# A nanobody against a death-on-curing toxin

The surface this nanobody covers is built mostly from helices, whose aromatic and aliphatic side chains lie among charged ones, with a short strand and the C-terminal tail alongside. It belongs to a death-on-curing family toxin from a type II toxin-antitoxin system of Pontimonas sp.

Target sequence: MTRFLDLEDALRQVKYLGFHVRDLGLLQGCLARPETTLFGEEAYSTLSHKAAALLHSVATSHPLIDGNKRTAWALLVTFLAMNDREVITSADEGLEFVLAVATNTLELDEIAQWLSDRLEVSPLH

Starting nanobody: QVQLQESGGGLEQAGDSLRLSCAASGLTDFPIIMGWFRQAPGKEREFVAYIFLFVDGSYYTNSVKGRFTISRDNAKNTVYLQMNSLKPEDTAVYYCARLVLDLSEEVFEQKYYWGQGTQVTVSS

The predicted pose of the binder on its target:
Amino acid sequence: MTRFLDLEDALRQVKYLGFHVRDLGLLQGCLARPETTLFGEEAYSTLSHKAAALLHSVATSHPLIDGNKRTAWALLVTFLAMNDREVITSADEGLEFVLAVATNTLELDEIAQWLSDRLEVSPLH
Amino acid sequence: QVQLQESGGGLEQAGDSLRLSCAASGLTDFPIIMGWFRQAPGKEREFVAYIFLFVDGSYYTNSVKGRFTISRDNAKNTVYLQMNSLKPEDTAVYYCARLVLDLSEEVFEQKYYWGQGTQVTVSS
């Protein structure tokens, strides 16, 4: 069963990072996006697709005044950790990826595939 | 750069309790998880427990479930391991670990930091 971030979780993280919410409803919508259903079926059926939806929504809809890319990544990493996964990437590759997501140069399936290729079971176990 | 300092180790008898502390300093980045690992002489380091810092959740290795409790005090940047009903097989050096997300200079990387360790010895 996938565990999802709620608004309180995200607000604590935004506050810790030192950023400010511009649109609270938009942030809540970003957090709900991975759970979207269409015609009674999940729109994002895999963990990687749910993670992709979360990352894309925060990075592109700008719910914060600033720090949307960094916050999108922090929320993504937390979401994956809550589901016993880590994304393994080099610093350069991760930055290039986040920039590509934020500029809408990747389709959602491409974002999900990038994540799927780099997901590992959390090494804390 | 994050630094971790464990304290509270010592010599105890089987059945007794002990509380370990891990204080974090030099905080620069976004922490995800803090936890405890242990290493007995001649054995590999093993996972004991971890706790999330911004969401609810704590997890334990099977051999300590019901005996050990991990908790946090975010105001003090400190995580605790309450160790009840100690057994001789709990004897080990206990290491604190912290998983952080490095966002400095737009570096999107997860890193682990480790403490120096504190000795726990349980005699029968």

Every structure and binding effect here is predicted by computation rather than measured. Numbering runs sequentially along each chain, without an antibody scheme. All mutations are in the nanobody, and each mutant is compared with the template, the best design so far.

## I32Q/F54W

I32 in CDR1 rests on the toxin's V77, while F54 in CDR2 lies against R12, Q13 and Y16. What do a polar side chain and a larger ring do here?

Predicted affinity decreases sharply, and no reliable bound structure emerges. Polarity beside V77 or crowding near Y16 could be responsible.

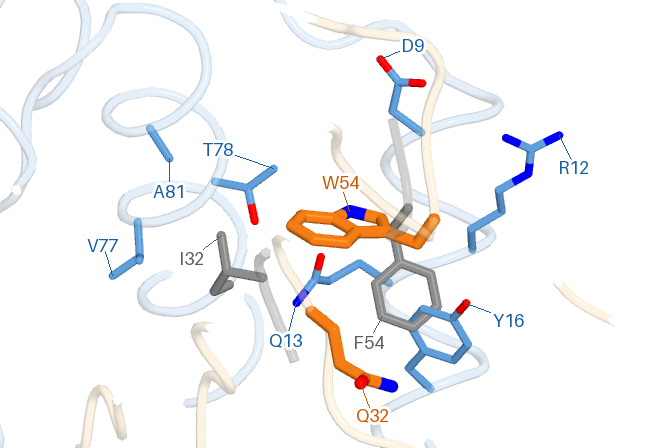
I32Q/F54W near the toxin's R12, Q13, Y16 and V77, with old side chains gray, new ones orange and target residues blue. Dashes in these pictures mark polar contacts in a single prediction; the discussion ignores those that don't recur across predictions.

## V55A/L101M/F108E

V55 touches the toxin's D9 and M82. In CDR3, L101 meets W73, A74 and V77, and F108 meets K69, R70, W73, L95 and V98. What if all three change?

Predicted binding is far weaker, again without a trustworthy model of the complex. A charge beside W73 and L95 may be costly, though the other mutations could contribute.

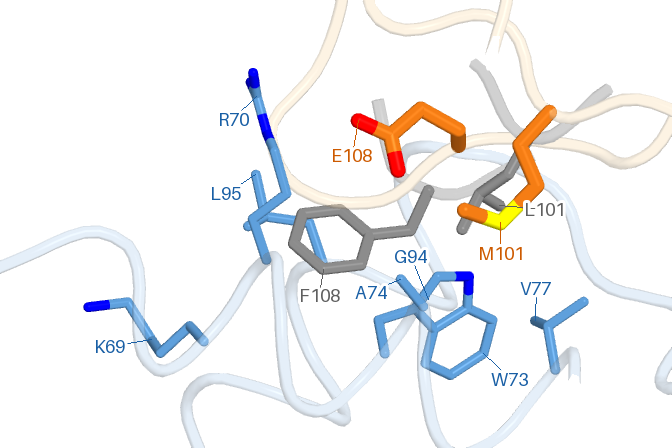
L101M/F108E with the toxin's K69, R70, W73, V77 and L95.

## D29G

D29 in CDR1 hydrogen-bonds to the toxin's Y16 through its backbone. How much does its side chain matter?

Removing it is predicted to improve binding greatly, and this mutant becomes the template. G29 only grazes Y16, and the nanobody's L101 and E106 lose contact with W73 and L95, respectively. The contacts do not explain the gain; perhaps glycine lets the loop relax.

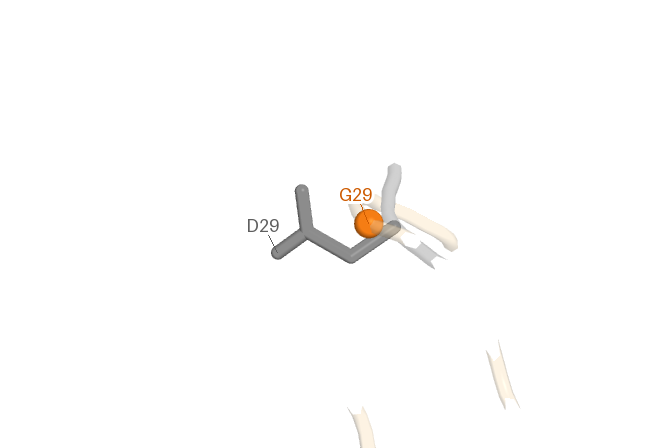
D29G, with no target residue close enough to draw.

## F54S/S104W

F54 covers the toxin's R12, Q13 and Y16, whereas S104 in CDR3 just brushes R70. What happens when one loop gives up a ring and another gains one?

Predicted affinity decreases steeply. S54 keeps a backbone hydrogen bond to R12 and bonds to Q13, but the packing is gone, and W104 finds no lasting partner. A hydrogen bond probably cannot replace the ring's broad contact.

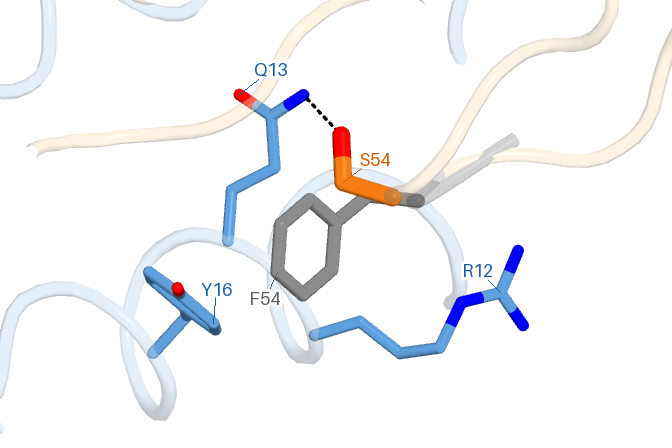
F54S beside the toxin's R12, Q13 and Y16.

## G57F/L99R/F108G

G57 in CDR2 scarcely reaches the toxin's R3, L99 in CDR3 has no steady partner, and F108 lies on R70, W73, L95 and V98. How does this redistribution of bulk fare?

Predicted binding is stronger, and all three mutations enter the template. F57 packs against R3, R99 lies on E86 and L124 and hydrogen-bonds to S122, and G108 only skims W73 and A91. The new contacts plausibly outweigh the lost ring, but no single mutation can take the credit.

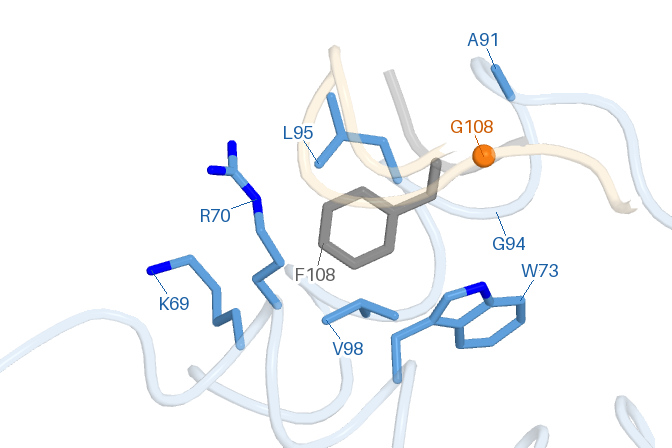
F108G among the toxin's R70, W73, L95 and V98.

## G108T/E109S

G108 sits lightly by the toxin's W73 and A91, and its neighbor E109 rests on S90. What do two small hydroxyl side chains bring?

They are predicted to impair binding. T108 meets A91 and S109 grazes T89, but the nanobody's L103 leaves R70 and E106 loses its salt bridge to K69. Branched threonine may disturb a loop shape that glycine permits.

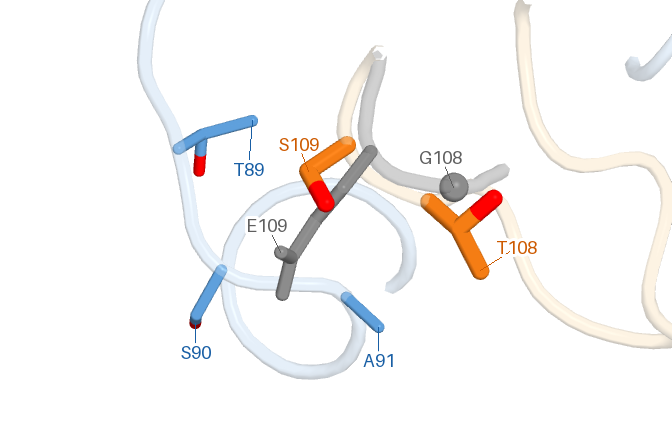
G108T/E109S near the toxin's T89, S90 and A91.

## E105G

E105 in CDR3 makes only glancing contact with the toxin's R70. What does glycine change?

Predicted affinity is about the same, so the template stays. The backbone of G105 bonds to R70 while that of L103 stops doing so, which may be an even trade.

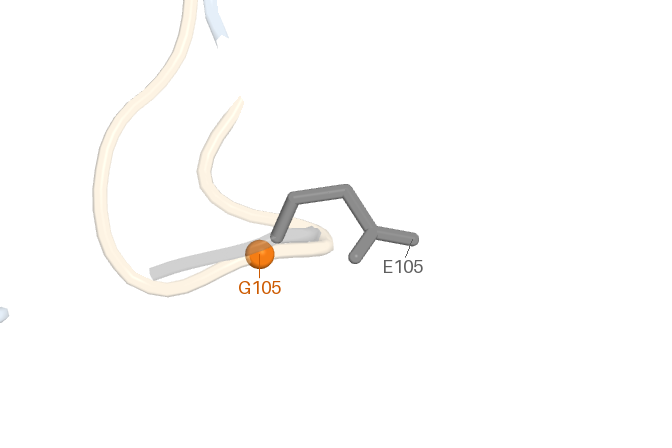
E105G, with no target residue within drawing range.

## L53W/S58T

Neither of these CDR2 residues touches the toxin consistently. What follows from enlarging both?

Predicted affinity increases, and the pair is carried forward. W53 and T58 still have no steady partners. Elsewhere, the nanobody's Y50 gains contact with L124, L103 with L17 and E105 with A91, while L101 leaves V77. The effect seems indirect, perhaps through loop positioning.

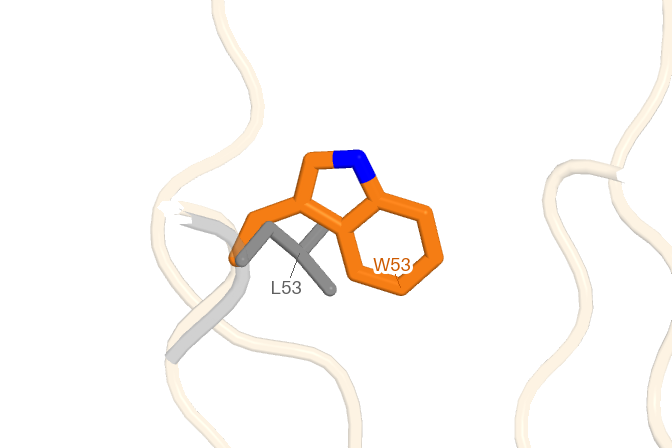
L53W, with no target residue near enough to show.

## F52L/L103I/Q110R

F52 covers the toxin's A81 and M82, L103 touches L17 and bonds to R70 through its backbone, and Q110 lies on V77 and E86. How do two hydrophobic swaps and a positive charge combine?

Predicted binding is weaker. L52 keeps the same partners, and R110 forms a salt bridge with E86 and reaches I88, but leaves V77. I103 loses the R70 bond, and the nanobody's G108 loses a backbone bond to W73. The salt bridge apparently cannot offset a less well seated CDR3.

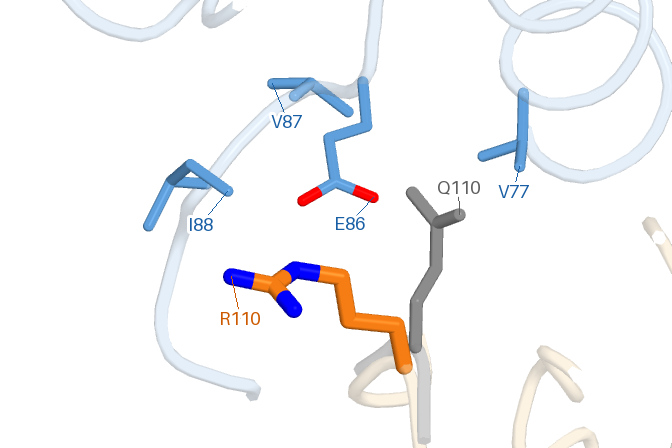
Q110R with the toxin's V77, E86, V87 and I88.

## Y112R

Y112 in CDR3 hydrogen-bonds to the toxin's E86 and packs against it, P123 and L124. How does arginine compare?

Predicted binding is essentially unchanged, and the template keeps tyrosine. R112 and the nanobody's R99 both form salt bridges with E86, but position 112 no longer covers L124. Charge pairing seems to balance the lost packing.

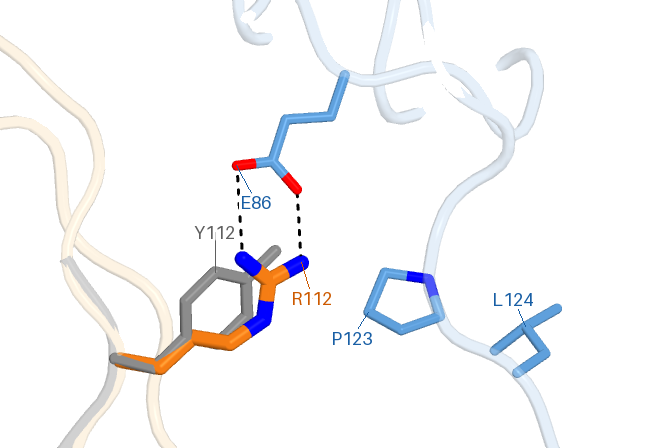
Y112R beside the toxin's E86, P123 and L124.

## F54I/Y59N/Q110F

F54 lies on the toxin's R12, Q13 and Y16, Y59 on H125, and Q110 on V77 and E86. What comes of removing two rings and adding one?

Predicted affinity decreases greatly. I54 and F110 pack against the same neighbors, but I54 loses the backbone bond to R12 and N59 lets go of H125. Branched isoleucine may fit poorly where a flat ring lay, though its share is uncertain.

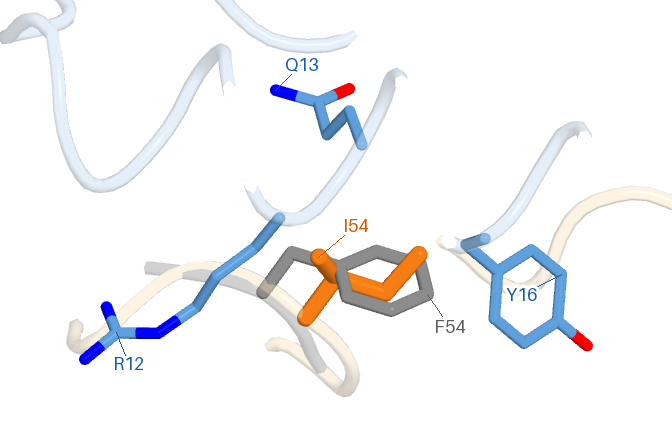
F54I against the toxin's R12, Q13 and Y16.

## Y50V/V55D

In CDR2, Y50 touches the toxin's L124, and V55 sits by D9 and M82. What do a smaller side chain and an acid do?

They are predicted to impair binding severely. V50 still reaches L124. D55 forms a salt bridge with R3, but gives up M82 and lies close to the negative D9. Repulsion and lost hydrophobic contact likely outweigh the new pairing.

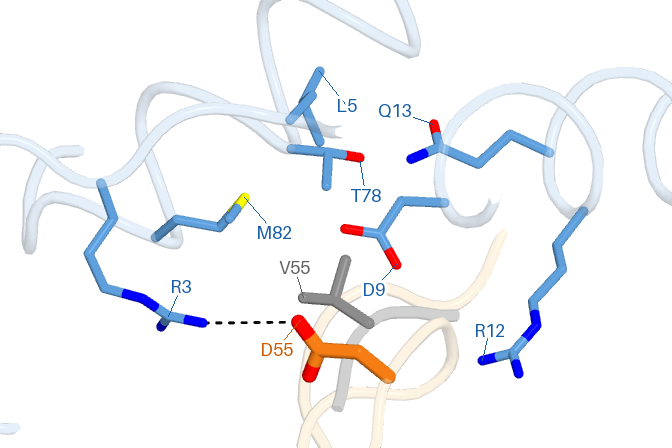
V55D among the toxin's R3, D9 and M82.

## G29I/Q110W

G29 bonds to the toxin's Y16 through its backbone in the current template, and Q110 touches V77 and E86. How is extra hydrophobic bulk received?

Predicted binding is weaker. I29 only brushes Y16, and W110 gains no new partners. The nanobody's I32 leaves V77, while L101 shifts there from W73 and A74. Either bulky residue may displace the loops.

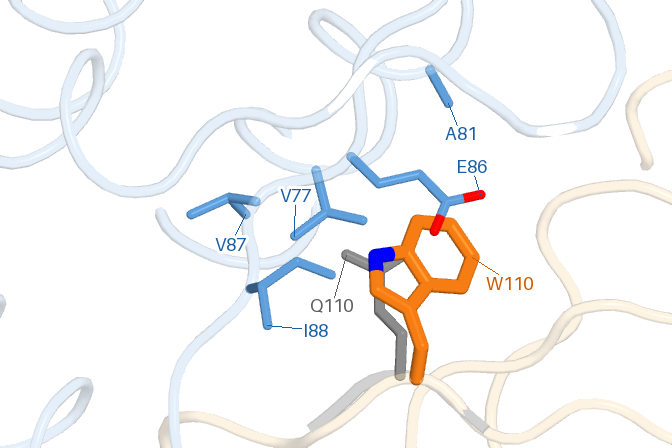
Q110W near the toxin's V77, A81 and E86.

## F54W/R99H

F54 sits on the toxin's R12, Q13 and Y16, while R99 touches E86 and bonds to S122. What does tryptophan do when paired with this histidine?

Predicted affinity decreases. W54 keeps the contacts of phenylalanine, but H99 loses E86 and S122 and merely grazes L124. Histidine's shorter reach is a plausible cause, though a cost from tryptophan cannot be excluded.

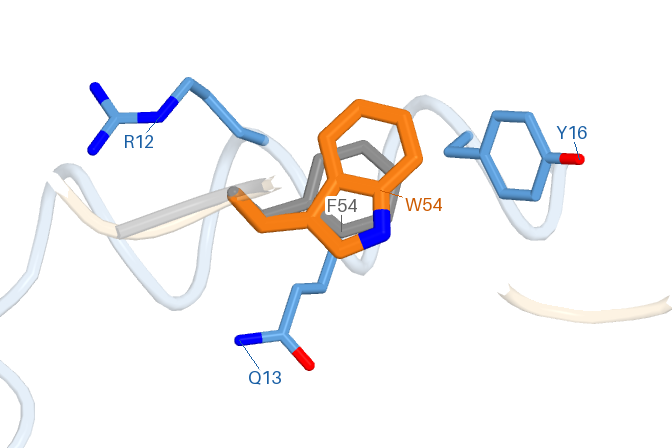
F54W beside the toxin's R12, Q13 and Y16.

## G29S/F30N

G29 bonds to the toxin's Y16, and F30 nestles among Q13, Y16, L17 and A74. What if both become polar?

Predicted binding is much weaker. S29 keeps the backbone bond, but N30 touches only Y16 and L17, and the nanobody's L103 loses L17 and R70. A small amide probably leaves this largely hydrophobic site underfilled.

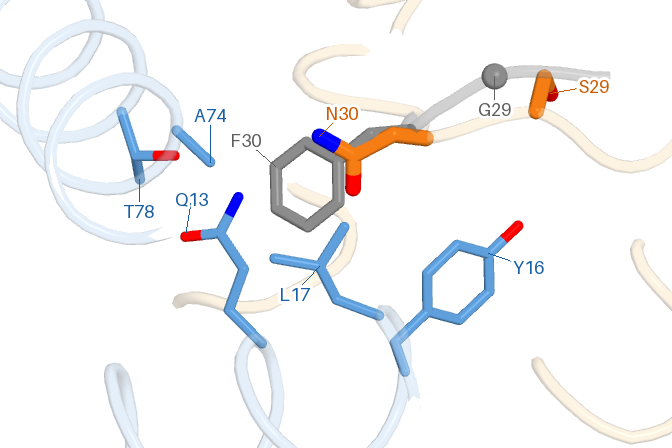
G29S/F30N with the toxin's Q13, Y16, L17 and A74.

## The best design

The best design is D29G/L53W/G57F/S58T/L99R/F108G, with a confidently modelled interface and far stronger predicted binding than the start.

Its sequence: QVQLQESGGGLEQAGDSLRLSCAASGLTGFPIIMGWFRQAPGKEREFVAYIFWFVDFTYYTNSVKGRFTISRDNAKNTVYLQMNSLKPEDTAVYYCARRVLDLSEEVGEQKYYWGQGTQVTVSS

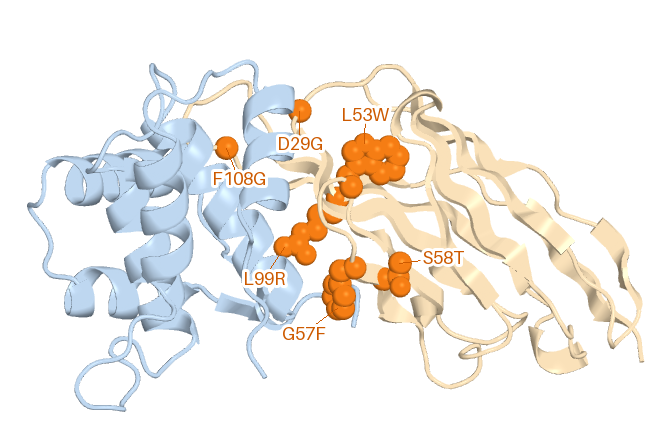
The final complex, with the toxin pale blue, the nanobody pale orange and side chains that differ from the start as orange spheres.

## What this target wants

The predictions favor hydrophobic cover on the toxin's helices: the nanobody's F30 and F54 around Q13 and Y16, F52 and V55 at M82, I32 at V77, and L101 and V107 at W73. They favor glycine at 29 and, with less direct evidence, at 108, where the backbone bonds to W73.

Around this core, the favored design pairs E106 with the toxin's K69, lays F57 on R3, and reaches E86 and the tail with R99 and either tyrosine or arginine at 112. W53 and T58 appear to help together without steady contact.

The predictions discourage small polar residues at 30 and 54, an acid at 55 beside the toxin's D9, and larger replacements for Q110. These cautions all come from combined mutations, so each remains an inference.